# Fitting a minibinder to intraflagellar transport protein 81 homolog

The binder covers a mostly helical surface of intraflagellar transport protein 81 homolog, where two helices and their connecting loop present a leucine-rich patch bordered by charged side chains.

Target sequence: MSEQIKFIIQELNKEPFNKKFNLISFDSLRTDNLLQIVNDVFTEVDPKMKTDVRAEDPEQMVLKNLNFLRVLKYKPPETMDLSDFRQGLVTGEKSVIYHILEWILRRVPELKKNEHIWHNFL

The binder has 78 residues and meets this surface with its second and third helices.

Starting binder sequence: MKEKLKELVEKFVAELEEELNQIPSDDPVTRLLREMARDMMESVIEEFEENGEDEEEVRLWLKWMRFMFEFIKHRRKQ

Backbone model:
């Protein structure tokens, strides 16, 4: 947990995200702010993903996020059942979101290199 | 082995399409669900033809299919 959060914060504080998080400020994020961070990270991989999460239909946003993760071949945690994973995406559950953020942030250059493939599935 | 897996994929896609058809509207979410189902079928078959019997890819595909069924069931109850 703490190593996961430390890694996420370190990467978010670097280029290109340039956030100014510490453990307290990151842990205090509201759901909409956390989901916008997820969208900011997705947008770095594929600029077409950019949206304002507060203005978007929640079900459409969840489905777009699921589709993007599927295309990227994201591997959900083996220990998490499907209803918890889906609900976590809807409600911004930290255990779900942090796993997604860590997975992508470790792979940003690799995922950007393959961006051409993702564009053909819109 | 590829034939057995292909039959499983086709079964899941057919079940997904049947459940999608019971959602009464053709809104953007429903259209995206239909597109995802078609895309998953095509991607999985192509990937399995390239990689053969990669068990990890099969498990990942099945997990994503189950996510899709969960989302459709949730939307149907709306």
């Amino acid at each position: 947990m703490s190593e996961q959060i430390k890694f996420i914060i370190q990467e978010l504080n670097k280029e290109p995200f340039n956030k100014k998080f510490n453990l307290i400020s990151f842990d205090s994020l509201r759901t909409d702010n956390l989901l916008q961070i997820v969208n900011d990270v997705f947008t770095e991989v594929d600029p077409k993903m950019k949206t304002d999460v507060r203005a978007e239909d929640p079900e459409q946003m969840v489905l777009k996020n699921l589709n993007f993760l599927r295309v990227l071949k994201y591997k959900p945690p083996e220990t998490m059942d499907l209803s918890d994973f889906r609900q976590g995406l809807v409600t911004g559950e930290k255990s779900v979101i942090y796993h997604i953020l860590e997975w992508i942030l470790r792979r940003v250059p690799e995922l950007k290199k393959n961006e051409h493939i993702w564009h053909n599935f819109l | 082995m590829k034939e057995k897996l292909k039959e499983l994929v086709e079964k899941f896609v057919a079940e997904l399409e049947e459940e999608l058809n019971q959602i009464p509207s053709d809104d953007p979410v429903t259209r995206l669900l239909r597109e995802m189902a078609r895309d998953m079928m095509e991607s999985v078959i192509e990937e399995f033809e390239e990689n053969g019997e990669d068990e990890e890819e099969v498990r990942l595909w099945l997990k994503w299919m189950r996510f899709m069924f969960e989302f459709i069931k949730h939307r149907r109850k709306q």

All structures and outcomes here are computed, and nothing has been measured in a laboratory. Each step swaps one or two binder residues in the reference, the best design so far.

## Step 1: Glu53 to Ile, Trp64 to Tyr

With Ile53 and Tyr64 in place, the target is predicted to be engaged better than by the starting design. Like tryptophan, Tyr64 on helix 3 lies against target Leu66, Leu69 and Arg70 and hydrogen-bonds to the backbone of target Tyr74, though it no longer packs against that residue. Loop position 53 has no steady contact either way. Neither swap can be credited alone, and both are carried forward.

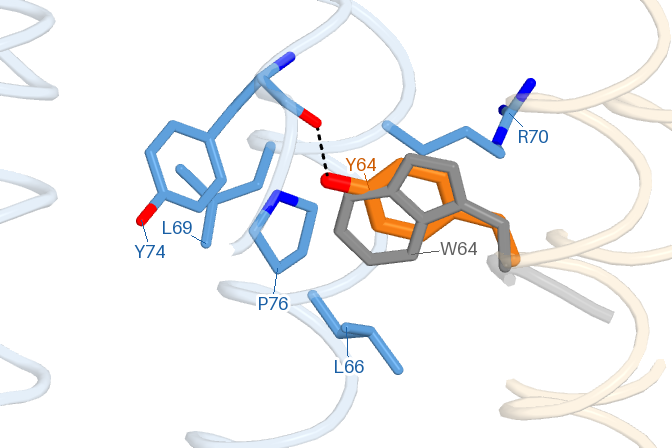
Trp64 to Tyr, old side chain gray and new orange, with target Leu66, Leu69, Arg70 and Tyr74 in blue. Dashes in these pictures mark polar contacts in a single prediction; the text counts only contacts that most of the models share.

## Step 2: Glu57 to Arg

In the Arg57 variant, the modelled hold on the target is much weaker. Glu57, on helix 3, forms a salt bridge with target Lys73; arginine finds no steady partner, and the binder shifts. Reversing the charge probably turns attraction into repulsion.

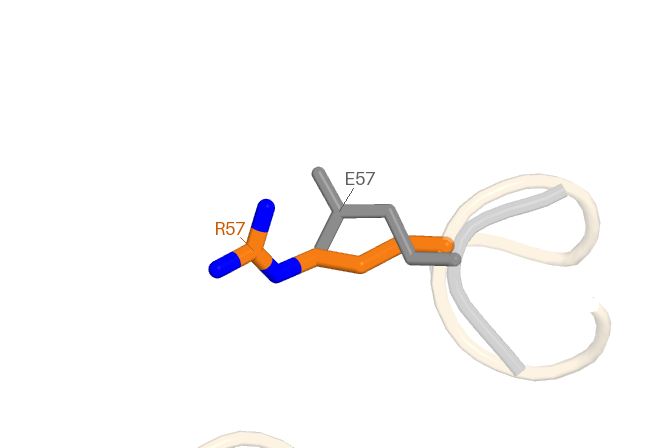
Glu57 to Arg, with no target residue near enough to draw.

## Step 3: Met36 to Asp, His74 to Met

The binder receives Asp36 and Met74, and predicted binding declines. Met36 on helix 2 rests against target Leu63 and Asn67, contacts that aspartate loses. Met74 meets target Arg86, which histidine only grazes, but the binder moves and its Val29 and Leu32 lose contacts. A short, charged side chain plausibly suits the target's leucine poorly.

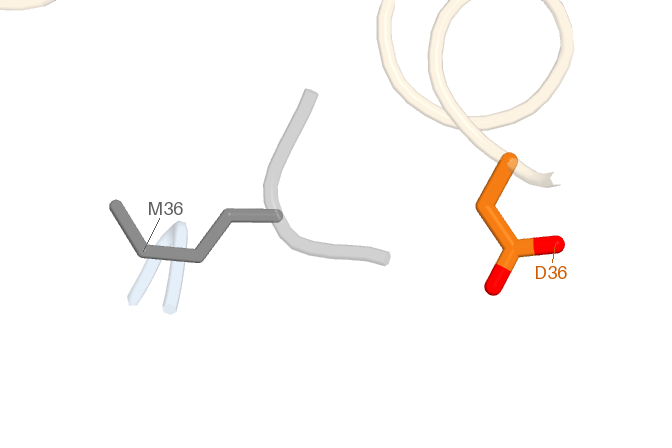
Met36 to Asp, with no target residue within drawing range.

## Step 4: Glu56 to Tyr, Phe67 to Arg

After the swaps to Tyr56 and Arg67, a large loss in affinity is expected. In the reference, Glu56 pairs with target Lys75, and Phe67 sits among target Leu66, Pro76, Leu82 and Phe85. The variant cannot be placed reliably. Removing a salt bridge and putting charge into a nonpolar patch could both contribute.

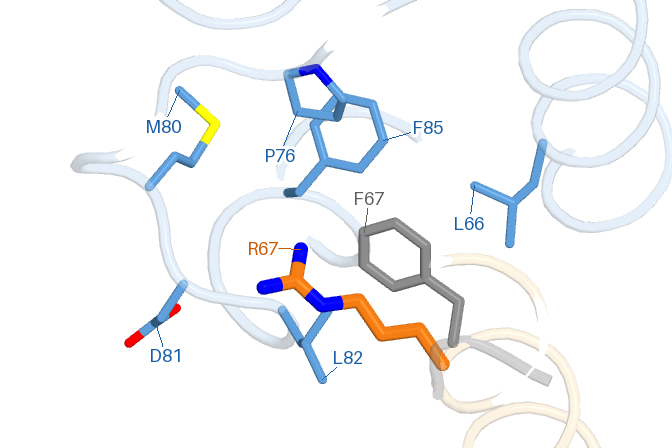
Phe67 to Arg, overlaid on the earlier pose beside target Leu66, Pro76, Leu82 and Phe85.

## Step 5: Ser43 to Glu, Leu60 to Phe

With Glu43 and Phe60, predicted engagement is worse than for the reference. Glu43 forms a salt bridge with target Arg70, which serine hardly reaches. However, position 60 moves from target Lys73 and Lys75 to Pro76 and Leu82, and the shifted binder loses the salt bridges of its Asp39, Glu56 and Glu57. These losses seem to outweigh the new contacts.

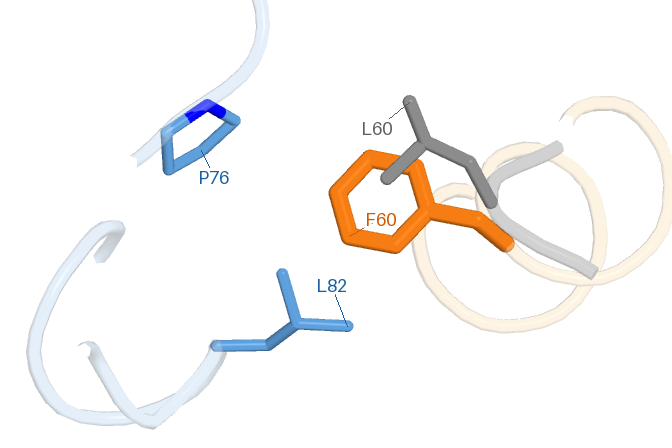
Leu60 to Phe in the new pose, beside target Pro76 and Leu82.

## Step 6: Pro28 to Asn, Phe71 to His

The variant carrying Asn28 and His71 has a far weaker computed hold. Phe71 on helix 3 spans target Glu59, Leu63 and Arg86, whereas the smaller, more polar histidine keeps only Arg86. Position 28 loses just a glancing contact with target Gln60, so position 71 is the likelier cause, though it is not isolated.

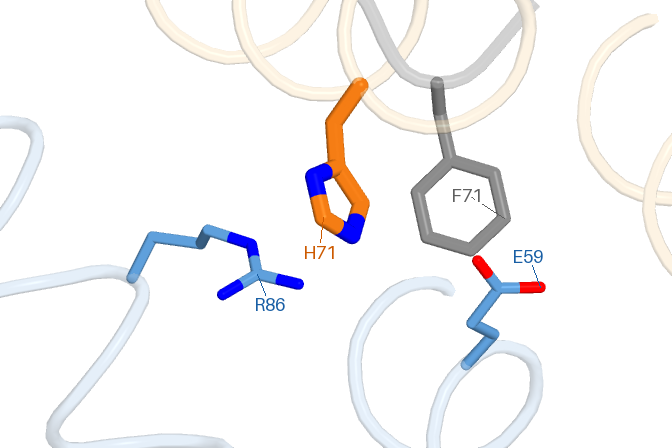
Phe71 to His in the new pose, with target Glu59 and Arg86.

## Step 7: Leu60 to Met, Phe71 to Met

Positions 60 and 71 both become methionine, and predicted binding falls sharply. Leu60 normally lies along target Lys73 and Lys75, while Phe71 covers target Leu63. No trustworthy arrangement emerges for the variant. Since methionine is also nonpolar, shape may matter as much as hydrophobicity.

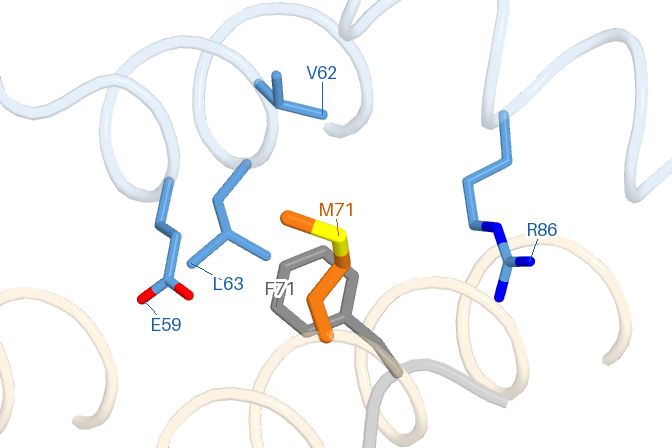
Phe71 to Met, with target Glu59, Val62, Leu63 and Arg86.

## Step 8: Glu47 to Asp, Glu56 to Phe

With the swaps to Asp47 and Phe56, expected affinity drops far below the reference's. Glu47 has no steady contact in this reference, but Glu56 pairs with target Lys75, a salt bridge phenylalanine cannot make. That loss may contribute, although the variant's placement is too uncertain to tell.

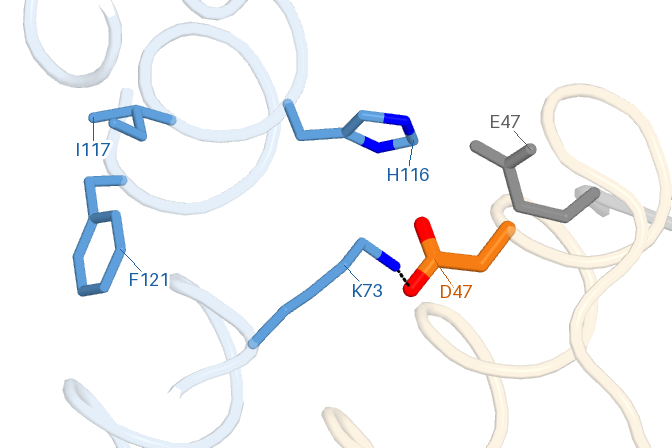
Glu47 to Asp, with target Lys73, His116, Ile117 and Phe121.

## Step 9: Ser43 to Arg, Met68 to Ser

With Arg43 and Ser68 in place, modelled engagement is much worse. Ser43 only brushes target Arg70, as Met68 does target Leu63, and the variant has no dependable pose. Such light contacts do not explain so large a loss; repulsion between arginines and lost nonpolar bulk are possibilities.

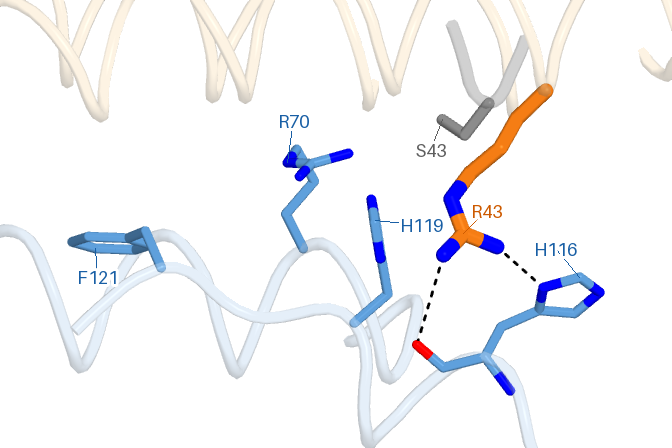
Ser43 to Arg, with target Arg70, His116, His119 and Phe121.

## Step 10: Met36 to Ile

In the Ile36 variant, the predicted hold is stronger. Isoleucine touches the same target residues as methionine, Leu63 and Asn67, while the binder's Glu56 loses its salt bridge. The contacts do not explain the gain, but a less flexible, branched side chain may fit more snugly. Ile36 joins the reference.

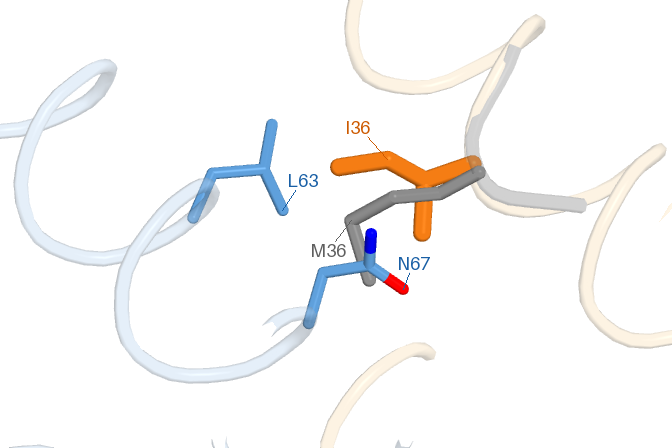
Met36 to Ile, beside target Leu63 and Asn67.

## Step 11: Glu47 to Tyr, Leu60 to Tyr

Tyrosine goes into positions 47 and 60, and computed binding declines steeply. In the updated reference, Glu47 pairs with target Lys73, and Leu60 lies against that lysine and target Lys75. The variant's position is unresolved. Bulky, uncharged rings may be poor partners for these lysines.

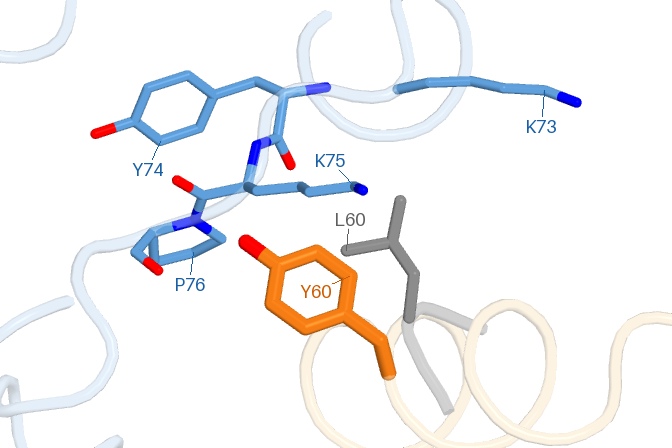
Leu60 to Tyr, overlaid on the earlier pose beside target Lys73, Tyr74, Lys75 and Pro76.

## Step 12: Tyr64 to Ala, Gln78 to Lys

After the swaps to Ala64 and Lys78, the binder is expected to lose much affinity. Alanine cannot supply the ring that meets target Leu66, Leu69 and Arg70, or its hydrogen bond. The terminal Gln78, hydrogen-bonded to target Glu59, is replaced too, and no reliable pose shows what lysine does instead.

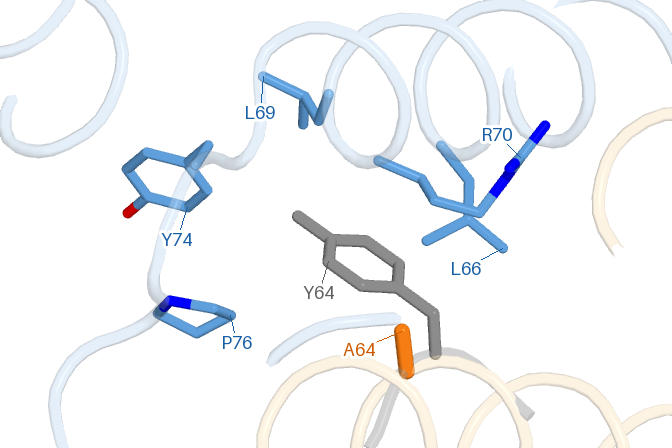
Tyr64 to Ala, overlaid on the earlier pose beside target Leu66, Leu69, Arg70 and Tyr74.

## Step 13: Asp39 to Asn, Phe67 to Pro

With Asn39 and Pro67, the target is predicted to be engaged far less well. Asparagine lacks the charge that pairs Asp39 with target Arg70. Proline removes the ring lying against target Leu66 and Phe85 and may distort helix 3. Where this variant sits is uncertain.

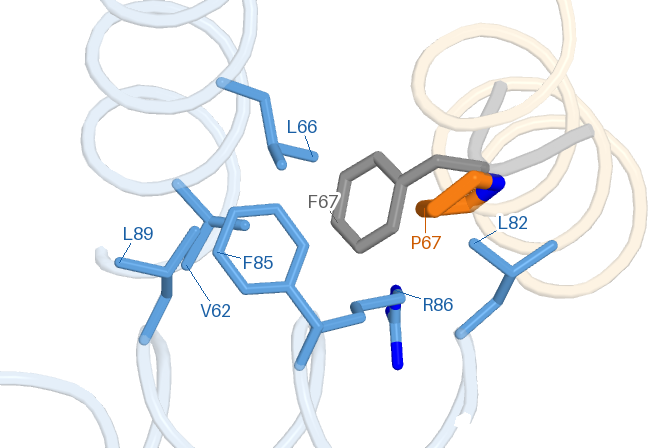
Phe67 to Pro, with target Leu66, Leu82, Phe85 and Arg86.

## Step 14: Glu47 to Phe, Phe67 to Asn

In the variant with Phe47 and Asn67, the modelled hold is much weaker. Phe47 touches target Lys73 without the former salt bridge. Asn67 trades target Leu66 and Phe85 for Leu82 and a hydrogen bond to Arg86, and the binder shifts, drawing Leu60 off the target's lysines. The new contacts apparently fail to compensate.

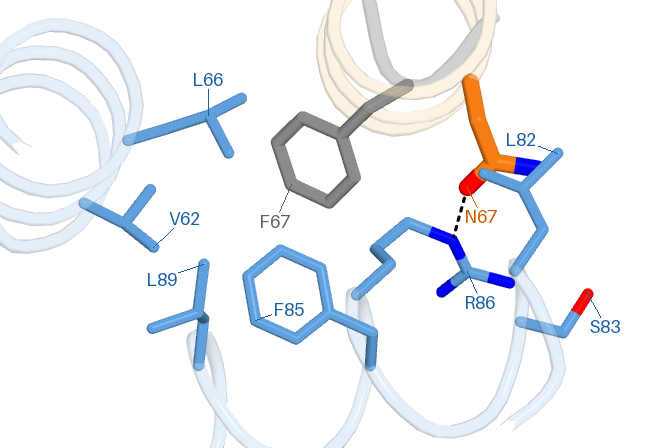
Phe67 to Asn, with target Leu66, Leu82, Phe85 and Arg86.

## Step 15: Tyr64 to Gln

Tyr64 alone becomes glutamine, and predicted binding deteriorates greatly, leaving no credible pose. Glutamine can donate a hydrogen bond but offers no ring to target Leu66, Leu69 and Arg70. This isolated swap suggests that aromatic packing is central here.

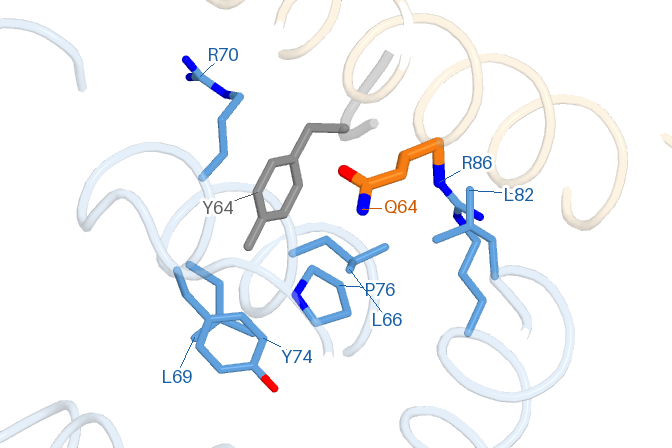
Tyr64 to Gln, with target Leu66, Leu69, Arg70 and Tyr74.

## Step 16: Lys63 to Ile, Tyr64 to Arg

After the swaps to Ile63 and Arg64, computed affinity is far lower. In the reference, Lys63 leans on target Pro76 and Leu82, while Tyr64 covers target Leu66 and Leu69. The variant cannot be positioned with confidence, but charge against those leucines is probably unfavorable.

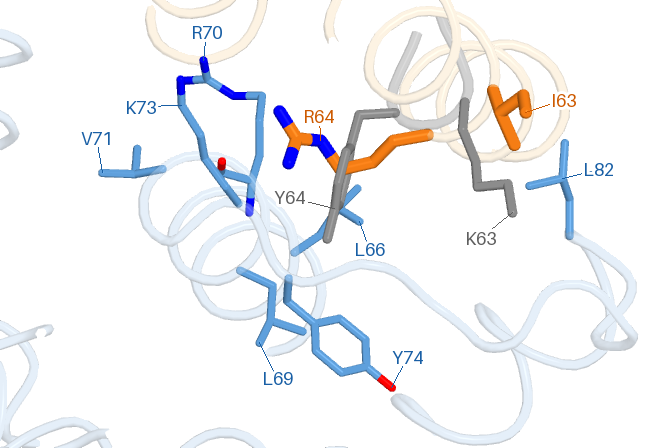
Tyr64 to Arg and Lys63 to Ile, overlaid on the earlier pose beside target Leu66, Leu69, Arg70 and Leu82.

## Step 17: Ile36 to Ala

With Ala36 in place, predicted engagement is much poorer. Position 36 leaves target Leu63 and Asn67 for Phe121 as the binder shifts, and binder Leu32 and Leu33 also lose Leu63. Together with the aspartate, methionine and isoleucine results, this suggests that nonpolar bulk here keeps helix 2 seated.

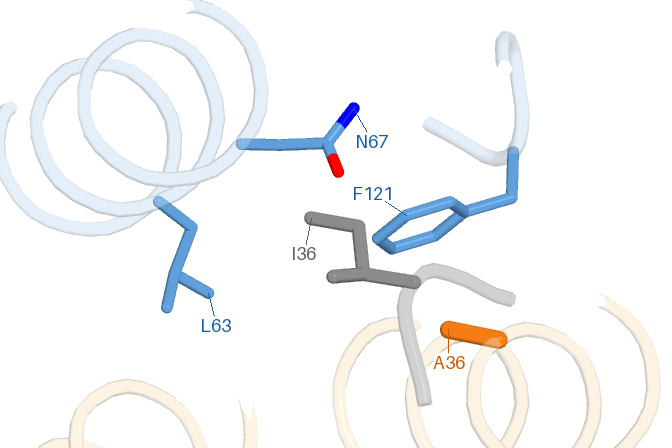
Ile36 to Ala, with target Leu63, Asn67 and Phe121.

## Step 18: Phe67 to Leu, His74 to Glu

In the variant with Leu67 and Glu74, the predicted hold is much stronger. Leucine keeps phenylalanine's contacts with target Leu66 and Phe85 and adds Leu82 and Arg86. Glu74 forms a salt bridge with that arginine, where histidine has no steady partner. Closer fit and charge pairing may both help, and both swaps enter the reference.

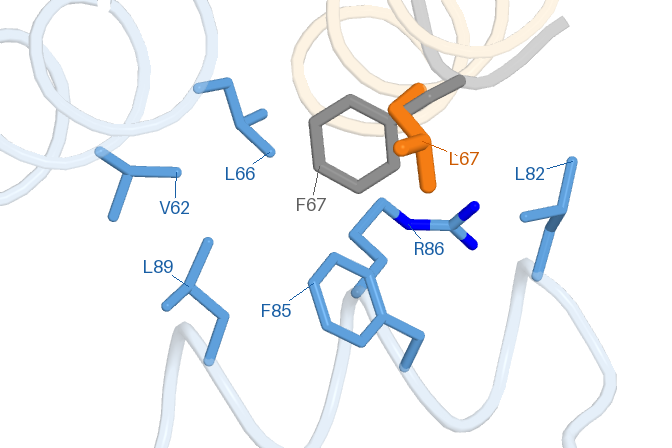
Phe67 to Leu, with target Leu66, Leu82, Phe85 and Arg86.

## Step 19: Lys6 to Phe

Lys6 becomes phenylalanine, and modelled binding declines. Neither side chain, on helix 1, steadily touches the target. Contacts rearrange elsewhere, with binder Tyr64 losing target Leu66 and Pro76, but no direct contact explains the result.

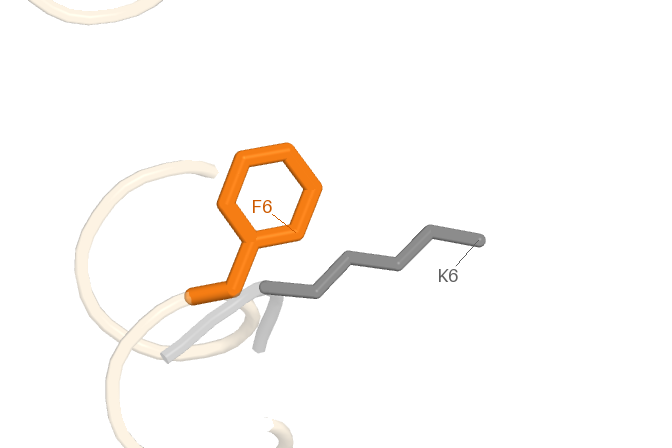
Lys6 to Phe, with no target residue close enough to show.

## The final design and what the target favors

The best design comes from step 18 and is predicted to bind far better than the start. It carries Met36 to Ile, Glu53 to Ile, Trp64 to Tyr, Phe67 to Leu and His74 to Glu.

Final binder sequence: MKEKLKELVEKFVAELEEELNQIPSDDPVTRLLREIARDMMESVIEEFEENGIDEEEVRLWLKYMRLMFEFIKERRKQ

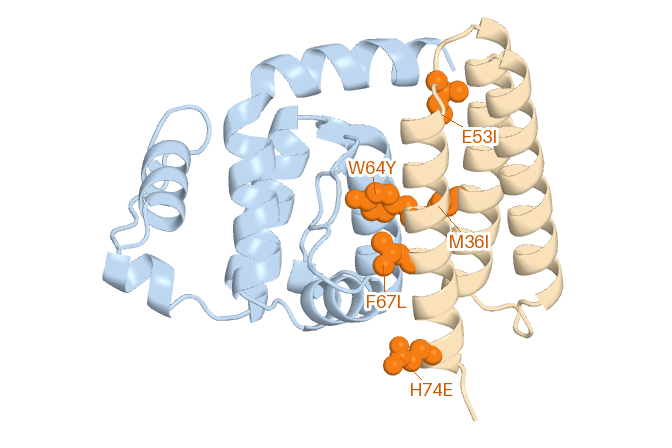
The final complex, target pale blue and binder pale orange, with side chains that differ from the start as orange spheres.

The predictions favor a nonpolar stripe along binder helix 3. It has leucine at 60 beside the target's lysines, a ring at 64 that can hydrogen-bond to the backbone of target Tyr74, leucine at 67 against target Leu66 and Phe85, and phenylalanine at 71 over target Val62 and Leu63. On helix 2, isoleucine at 36 joins Leu32 and Leu33 around target Leu63. Single swaps support the choices at 36 and 64, while those at 60, 67 and 71 rest on paired swaps.

Around this core, the predictions favor acidic side chains facing basic ones: binder Glu56, Glu57 and Glu74 opposite target Lys75, Lys73 and Arg86, respectively. Only Glu57 is tested alone. The modelled results argue against reversing or removing those charges, placing rings at 60, and putting small residues, charged or strongly polar ones, or proline into the nonpolar core.